Substitutions in a minibinder against a CYTH domain-containing protein

The target is a bacterial CYTH domain-containing protein.

Target sequence: MEIERKFLIRSLPEQLDSFPFHQIEQGYLCTEPVVRIRRQDEDYYLTYKSRGLMVREEYNLPLTREAWLHLRPKADGILITKKRYLIPLPPHHTIELDIFEGELAPLILAEVEFDTEEEAKAFVPPEWFGEDVTYSDRYHNSVLSRGISSLPERPLP

Starting binder sequence: MSRRADRRLRKRLRALEEVRDILKDQVELNPNDPRIRRTGRQFIKILEQLIEYVREELRRSRRRR

Predicted starting complex, target first:
């Protein structure tokens, strides 16, 4: 079970460079429900997520590098690349701050995971968080995996 | 046109079948890891359901042709 809220940000936190981060590349074999492959640094994962917005069933398994390389060209849509910073939020939460790269740049999303729905609903975001987009269609897996056309605004040729 | 949707479904079907086969191999190759075994079996069950759903969608499309 995964319970998370998702936000745009108003500003980057001070001393972002001081926090650890992961380099992530990921693609979707299916977007509803989610079947996702991910490279995180030198680790590789296969993920299932059920349909849902804030609350989803989740299964994670490691993949070998060979499996990642085999499956990578089979991803639907674009491969998403981002840096995910891990920022402590006392007393026991962690903010996952995703700075998207490539086609989705300069999108930045903050995610926070919770143990219960009650905790998630009661969460008061720090002042540098912006709009809560947990329930926004524009920031769903299926929309983001389609690339630049999924962003709220894009130039037309 | 609508045949573009069929091609996308066929691509998805092949990808789902391949990842299911990879998971079956990983579960077999890791008999002493209960997390891989347990989570892998659950994931395979879900993949089998998704594969059958996509096969049905393709069968439905074929009958209209």
């Amino acid at each position: 079970m995964e319970i998370e809220r998702k936000f745009l940000i108003r500003s980057l936190p001070e001393q972002l460079d001081s926090f650890p981060f992961h380099q992530i590349e990921q693609g979707y074999l299916c977007t509803e429900p989610v079947v996702r492959i991910r490279r995180q640094d030198e680790d590789y994962y296969l993920t299932y997520k059920s349909r849902g917005l804030m609350v989803r069933e989740e299964y994670n398994l490691p993949l070998t590098r060979e499996a990642w390389l085999h499956l990578r060209p089979k991803a639907d849509g674009i491969l998403i690349t981002k840096k995910r910073y891990l920022i402590p939020l006392p007393p026991h939460h962690t903010i996952e701050l995703d700075i998207f790269e490539g086609e989705l740049a300069p999108l930045i999303l903050a995610e926070v995971e919770f143990d219960t729905e009650e905790e998630a609903k009661a969460f008061v975001p720090p002042e540098w968080f912006g709009e809560d987009v947990t329930y926004s269609d524009r920031y769903h897996n299926s929309v983001l995996s389609r690339g630049i056309s999924s962003l709220p605004e894009r130039p037309l040729p | 046109m609508s045949r573009r949707a069929d091609r996308r479904l066929r691509k998805r079907l092949r990808a789902l079948e391949e990842v299911r086969d990879i998971l079956k191999d990983q579960v077999e190759l890791n008999p002493n890891d209960p997390r891989i075994r347990r989570t892998g079996r659950q994931f395979i069950k879900i993949l089998e359901q998704l594969i059958e759903y996509v096969r049905e969608e393709l069968r439905r499309s074929r009958r209209r042709r």

Nothing here is measured: all structures and effects on binding are model predictions.

Candidate 1. p.Phe43His likely disfavors complex formation, and strongly. In the starting design, Phe43 on binder helix 2 rests against the target's strand residues Val35, Leu46, Thr47 and Tyr48. With histidine, the model cannot place the binder reliably, so there are no new contacts to compare. A smaller, more polar ring probably suits this largely nonpolar patch poorly. The starting design remains the baseline.

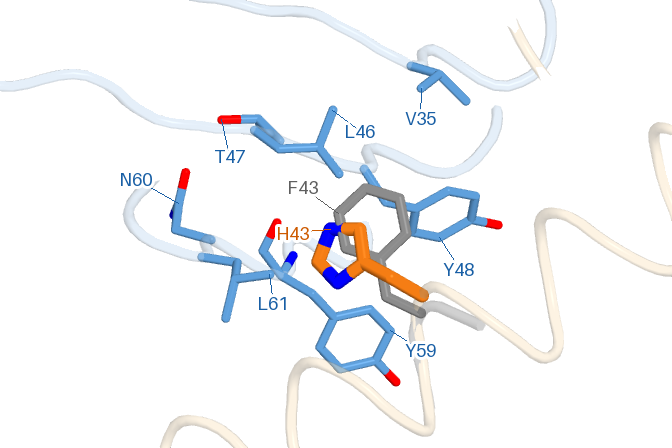
The p.Phe43His site with target Val35, Leu46 to Tyr48 and Tyr59 to Leu61, showing the old side chain in gray, the new in orange and target residues in blue. Here and below, any dashes link polar atoms that lie close in one sampled model; a bond that most other predictions lack is treated as absent in the text.

Candidate 2. Incorporating p.Phe43Tyr + p.Ile46Val is predicted to reduce affinity sharply. Binder Tyr43 loses target Val35, reaches Tyr59 and forms hydrogen bonds to the backbone of Thr47 and Tyr48. The shorter binder Val46 keeps target Tyr48 but loses Tyr59. Elsewhere, binder Leu16 gains target Val35, and binder Leu50 gains target Cys30. Accommodating the hydroxyl may cost more than its hydrogen bonds return, though this candidate cannot separate the substitutions. Neither is kept.

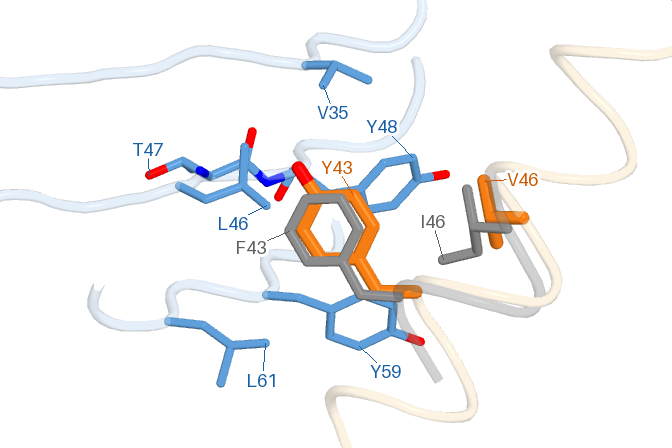
Close-up of p.Phe43Tyr + p.Ile46Val with target Val35, Leu46, Thr47, Tyr48, Tyr59 and Leu61.

Candidate 3. The predicted effect of p.Arg14Ser on binding is favorable. Arg14, on binder helix 1, has no consistent contact with the target, and serine only grazes target Lys74. Such a faint contact hardly explains the gain, but removing a positive charge near that lysine may relieve repulsion. This candidate becomes the baseline.

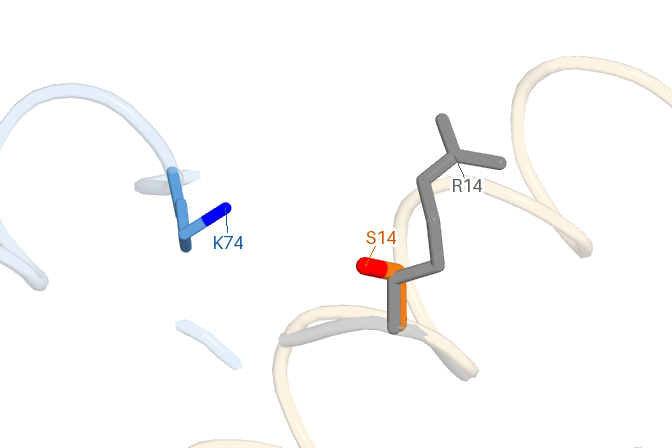
Close-up of p.Arg14Ser with target Lys74.

Candidate 4. p.Glu18Leu + p.Leu47Met likely leaves complex formation about unchanged. On binder helix 1, Glu18 makes a hydrogen bond to target His70 and a salt bridge to Lys74. Leucine exchanges these for nonpolar contact with His70, Leu71 and Lys74, while binder Ser14 gains a hydrogen bond to that lysine. On helix 2, Met47 touches target Val35 as leucine does. Binder Val19 loses target Leu29, and binder Phe43 loses target Val35. Gains and losses may roughly cancel, and the baseline stays.

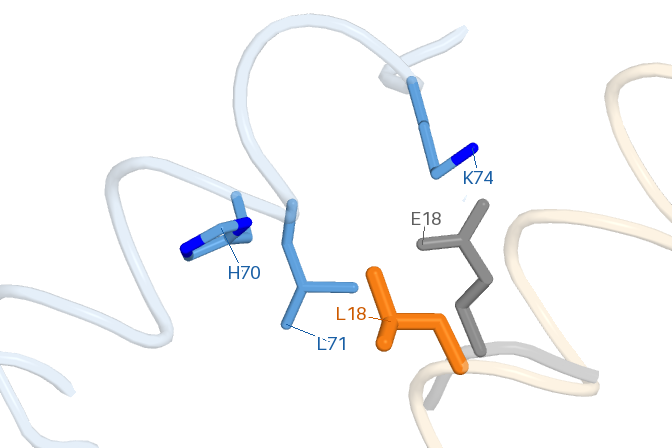
Close-up of p.Glu18Leu with target His70, Leu71 and Lys74.

Candidate 5. Incorporating p.Gln26Leu + p.Thr39Asp is expected to boost affinity. Position 26 on binder helix 1 trades a hydrogen bond to the backbone of target Pro62 for packing against Leu61 and Pro62. On helix 2, Asp39 retains threonine's contact with target Tyr59 but not with Leu61. Binder Val19 and Leu47 lose target Leu29 and Val35, respectively. Covering a nonpolar surface with leucine is a plausible source of the gain, but neither substitution is tested alone. Both enter the baseline.

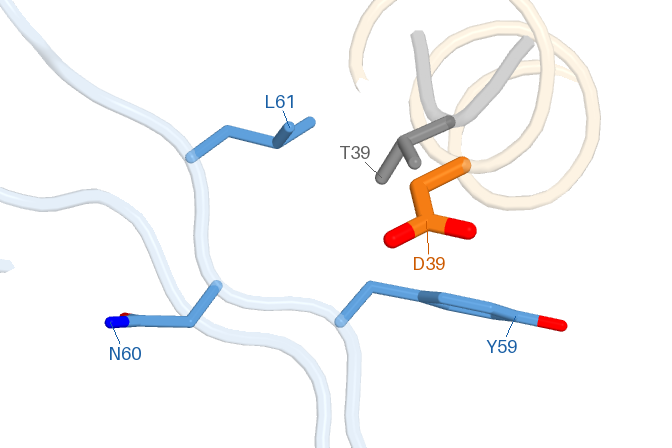
Close-up of p.Thr39Asp with target Tyr59, Asn60 and Leu61.

Candidate 6. The computed effect of p.Ala15Gly on binding is essentially neutral. Ala15 on binder helix 1 lies against target Lys74, whereas glycine only brushes Leu29, Leu71 and Lys74. Binder Val19 regains target Leu29, which may offset the missing methyl group. Although glycine generally destabilizes helices, no clear penalty appears here. The baseline keeps alanine.

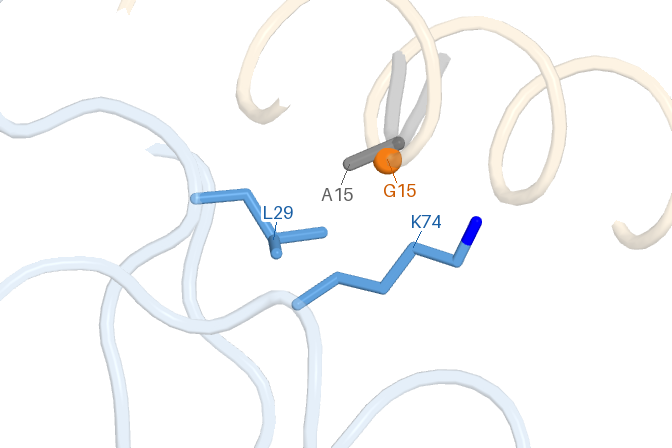
Close-up of p.Ala15Gly with target Leu29 and Lys74.

Candidate 7. p.Gln49Arg likely has little effect on complex formation. Neither glutamine nor arginine at this position on binder helix 2 engages the target consistently, so the added charge appears to have no partner. The substitution is not carried forward.

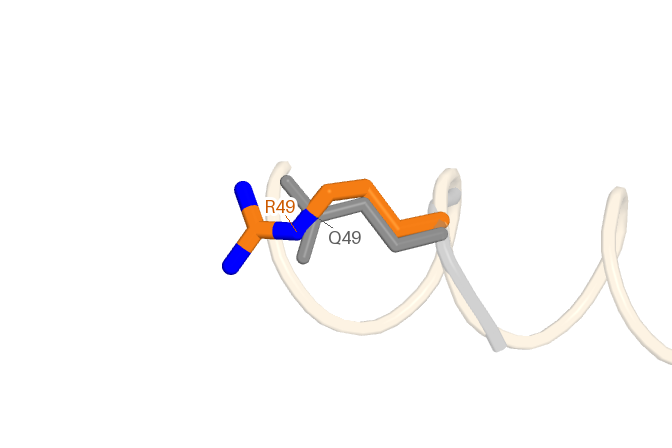
Close-up of p.Gln49Arg, with no target residue near enough to be drawn.

Candidate 8. Incorporating p.Glu18Asp is predicted to increase affinity. Binder Asp18 preserves glutamate's hydrogen bond and packing with target His70 and its salt bridge with Lys74, losing only the packing against that lysine. No new contact accounts for the improvement. The shorter side chain may hold its carboxylate in place while giving up less flexibility on binding. Asp18 joins the baseline.

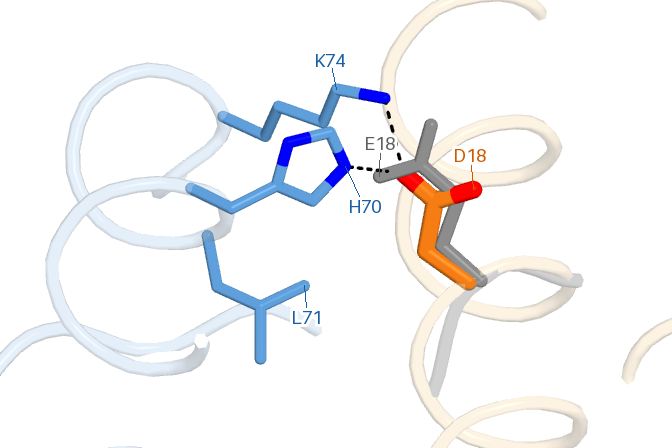
Close-up of p.Glu18Asp with target His70, Leu71 and Lys74.

Candidate 9. The modelled effect of p.Ile46Val on binding is about neutral. On binder helix 2, valine again holds target Tyr48 and releases Tyr59. Binder Leu50 gains target Cys30, while binder Phe43 loses target Val35. Since valine is tolerated alone, p.Phe43Tyr is the likelier cause of the large loss in candidate 2, although the baselines differ. Ile46 stays.

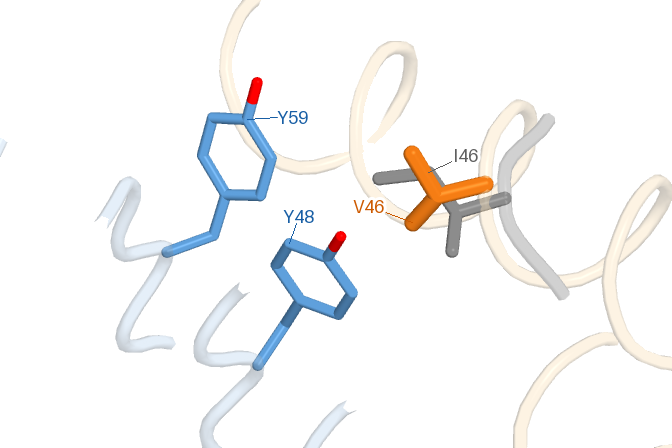
Close-up of p.Ile46Val with target Tyr48 and Tyr59.

Candidate 10. p.Arg35His likely leaves complex formation much as it is. Arg35 on binder helix 2 forms a hydrogen bond to the backbone of target Asn60, and histidine does the same. This suggests that the interaction needs neither arginine's length nor its full positive charge. The baseline is unchanged.

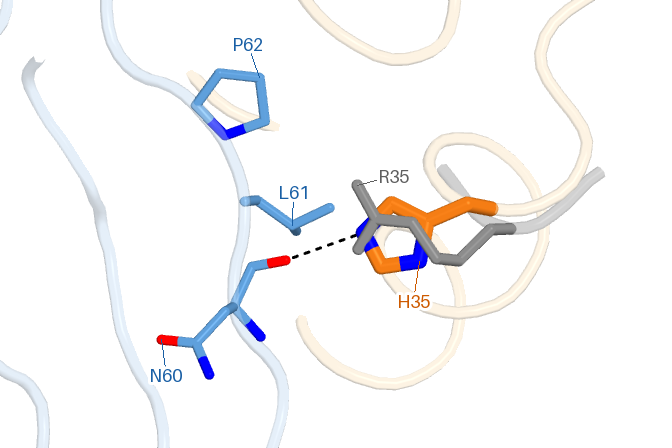
Close-up of p.Arg35His with target Asn60, Leu61 and Pro62.

Candidate 11. Incorporating p.Arg12Lys is not expected to alter affinity appreciably. Arg12 on binder helix 1 forms a salt bridge with Asp76 in a target loop. Lysine keeps the charge but instead lies against target Cys30, which binder Leu50 now also touches. Either the salt bridge contributes little or the new packing replaces it. Arg12 is retained.

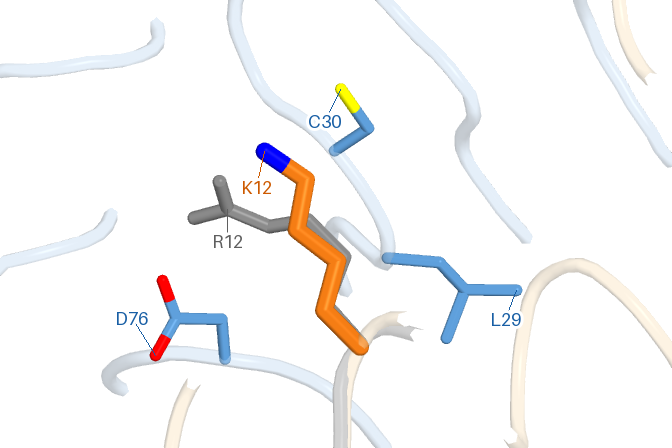
Close-up of p.Arg12Lys with target Leu29, Cys30 and Asp76.

Candidate 12. The predicted effect of p.Ala15Trp on binding is detrimental. Binder Ala15 touches target Leu29 and Lys74 in the current baseline, and tryptophan extends this to Cys30, Val35 and Leu151. Binder Leu50 and Tyr53 also gain target Leu151 and Pro152, respectively. However, binder Lys11 loses its packing against target Lys74 and its hydrogen bond to the Ala75 backbone, and binder Arg12 loses its salt bridge to target Asp76. The bulky ring probably pushes this part of helix 1 away from the target loop. Alanine stays.

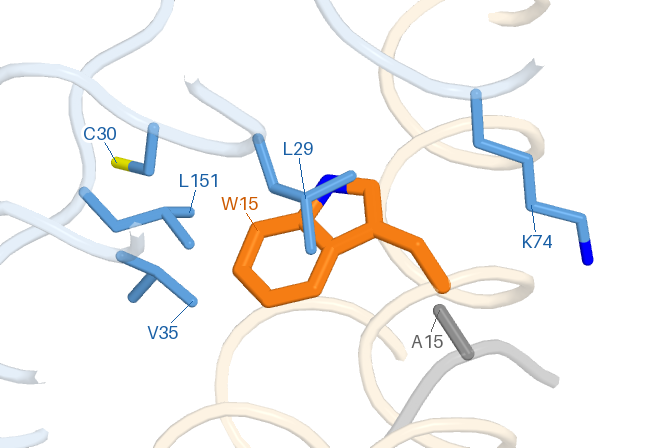
Close-up of p.Ala15Trp with target Leu29, Cys30, Val35, Lys74 and Leu151.

Candidate 13. p.Gln42Arg likely makes little difference to complex formation. Glutamine and arginine at this position on binder helix 2 both lie against target Tyr59. Their methylene groups can probably serve equally well against the ring, and the new charge forms no salt bridge with the target. The baseline keeps Gln42.

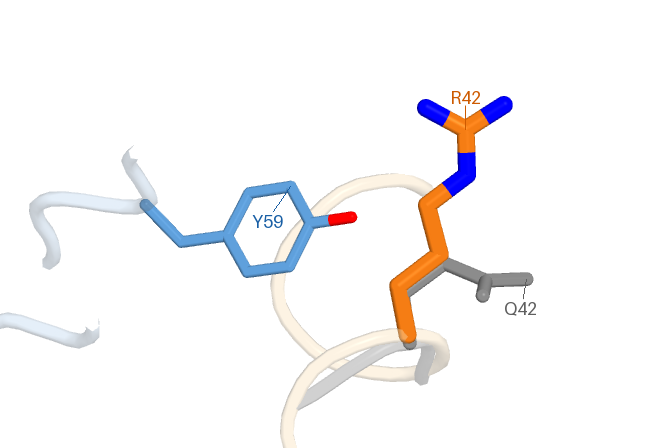
Close-up of p.Gln42Arg with target Tyr59.

Candidate 14. Incorporating p.Ile46Val + p.Gln49Arg is predicted to leave affinity about the same. On binder helix 2, Val46 keeps target Tyr48 and loses Tyr59, while Arg49, like glutamine, finds no lasting partner on the target. Each substitution is roughly neutral alone, and combining them reveals no cooperation. Neither is adopted.

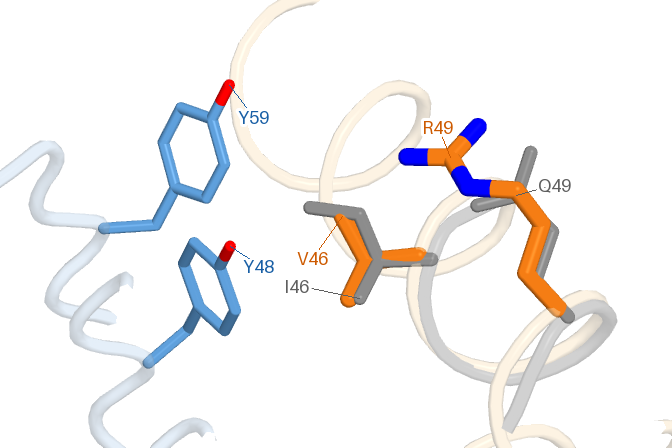
Close-up of p.Ile46Val + p.Gln49Arg with target Tyr48 and Tyr59.

Candidate 15. The computed effect of p.Asp18Asn on binding is strongly detrimental. Binder Asn18 retains the hydrogen bond and packing with target His70, but its neutral amide cannot form the salt bridge to Lys74. Farther away, binder Leu26 loses target Pro62 and binder Arg35 loses its hydrogen bond to target Asn60, while binder Leu23 and Phe43 gain target Leu61. Because asparagine and aspartate are so similar in size, the lost charge is the likely cause. Leucine also lacks that charge in candidate 4, but there broader packing or the accompanying substitution may compensate. Asp18 stays.

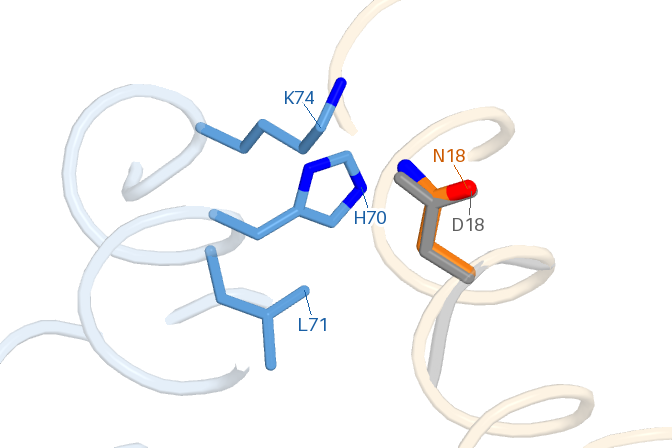
Close-up of p.Asp18Asn with target His70, Leu71 and Lys74.

Candidate 16. p.Leu23Ile likely has no appreciable effect on complex formation. On binder helix 1, isoleucine keeps leucine's contact with target Leu46 and adds Leu61. Both side chains are nonpolar and of the same size, and they appear to serve this patch equally well. The baseline keeps Leu23.

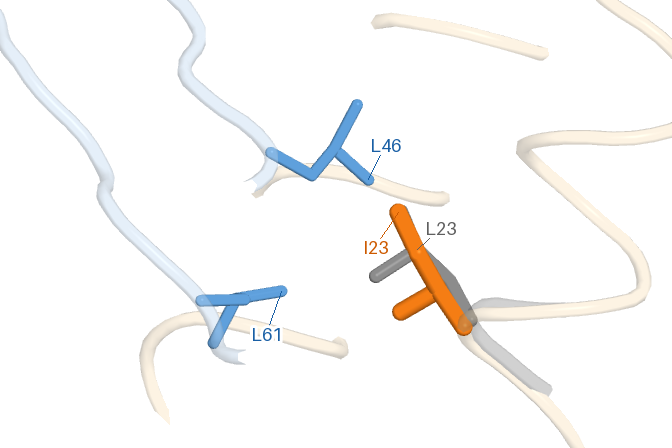
Close-up of p.Leu23Ile with target Leu46 and Leu61.

The best design overall is candidate 8, which carries p.Arg14Ser + p.Glu18Asp + p.Gln26Leu + p.Thr39Asp. It is predicted to bind far better than the starting design, and its interface is modelled with confidence.

Final binder sequence: MSRRADRRLRKRLSALEDVRDILKDLVELNPNDPRIRRDGRQFIKILEQLIEYVREELRRSRRRR

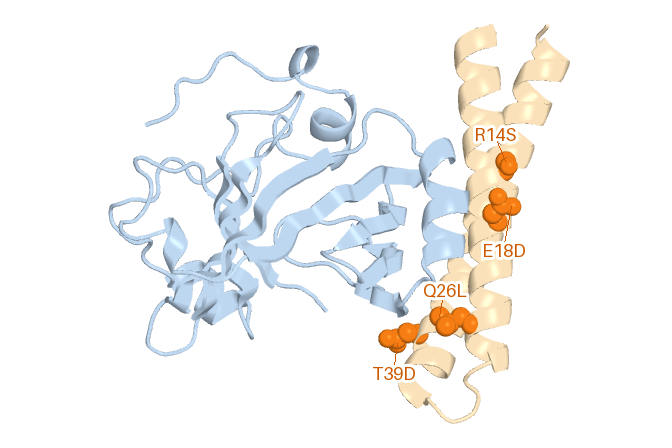
The whole final complex, with the target in pale blue, the binder in pale orange and side chains that differ from the start as orange spheres.

Against this target, the predictions favor a nonpolar core centered on binder Phe43, which covers target Val35 and Leu46 to Tyr48. Binder Val19, Ile22 and Leu23 extend it across target Leu46, Ala67 and Leu71, and binder Ile46 meets target Tyr48 and Tyr59. Binder Leu26, against target Leu61 and Pro62, is favored together with Asp39, against target Tyr59.

At the target's His70 and Lys74, the predictions favor a short acidic side chain at binder position 18, with serine rather than arginine at 14 and a small residue at 15. The latter appears to let binder Lys11 and Arg12 reach the target's Ala75 and Asp76 loop, where binder Arg8 also forms a salt bridge. Binder positions 12, 23, 35, 42, 46 and 49 tolerate the alternatives tried. The changes to avoid, by these predictions, are histidine and probably tyrosine at binder position 43, tryptophan at 15 and asparagine at 18, even where a substitution adds contacts.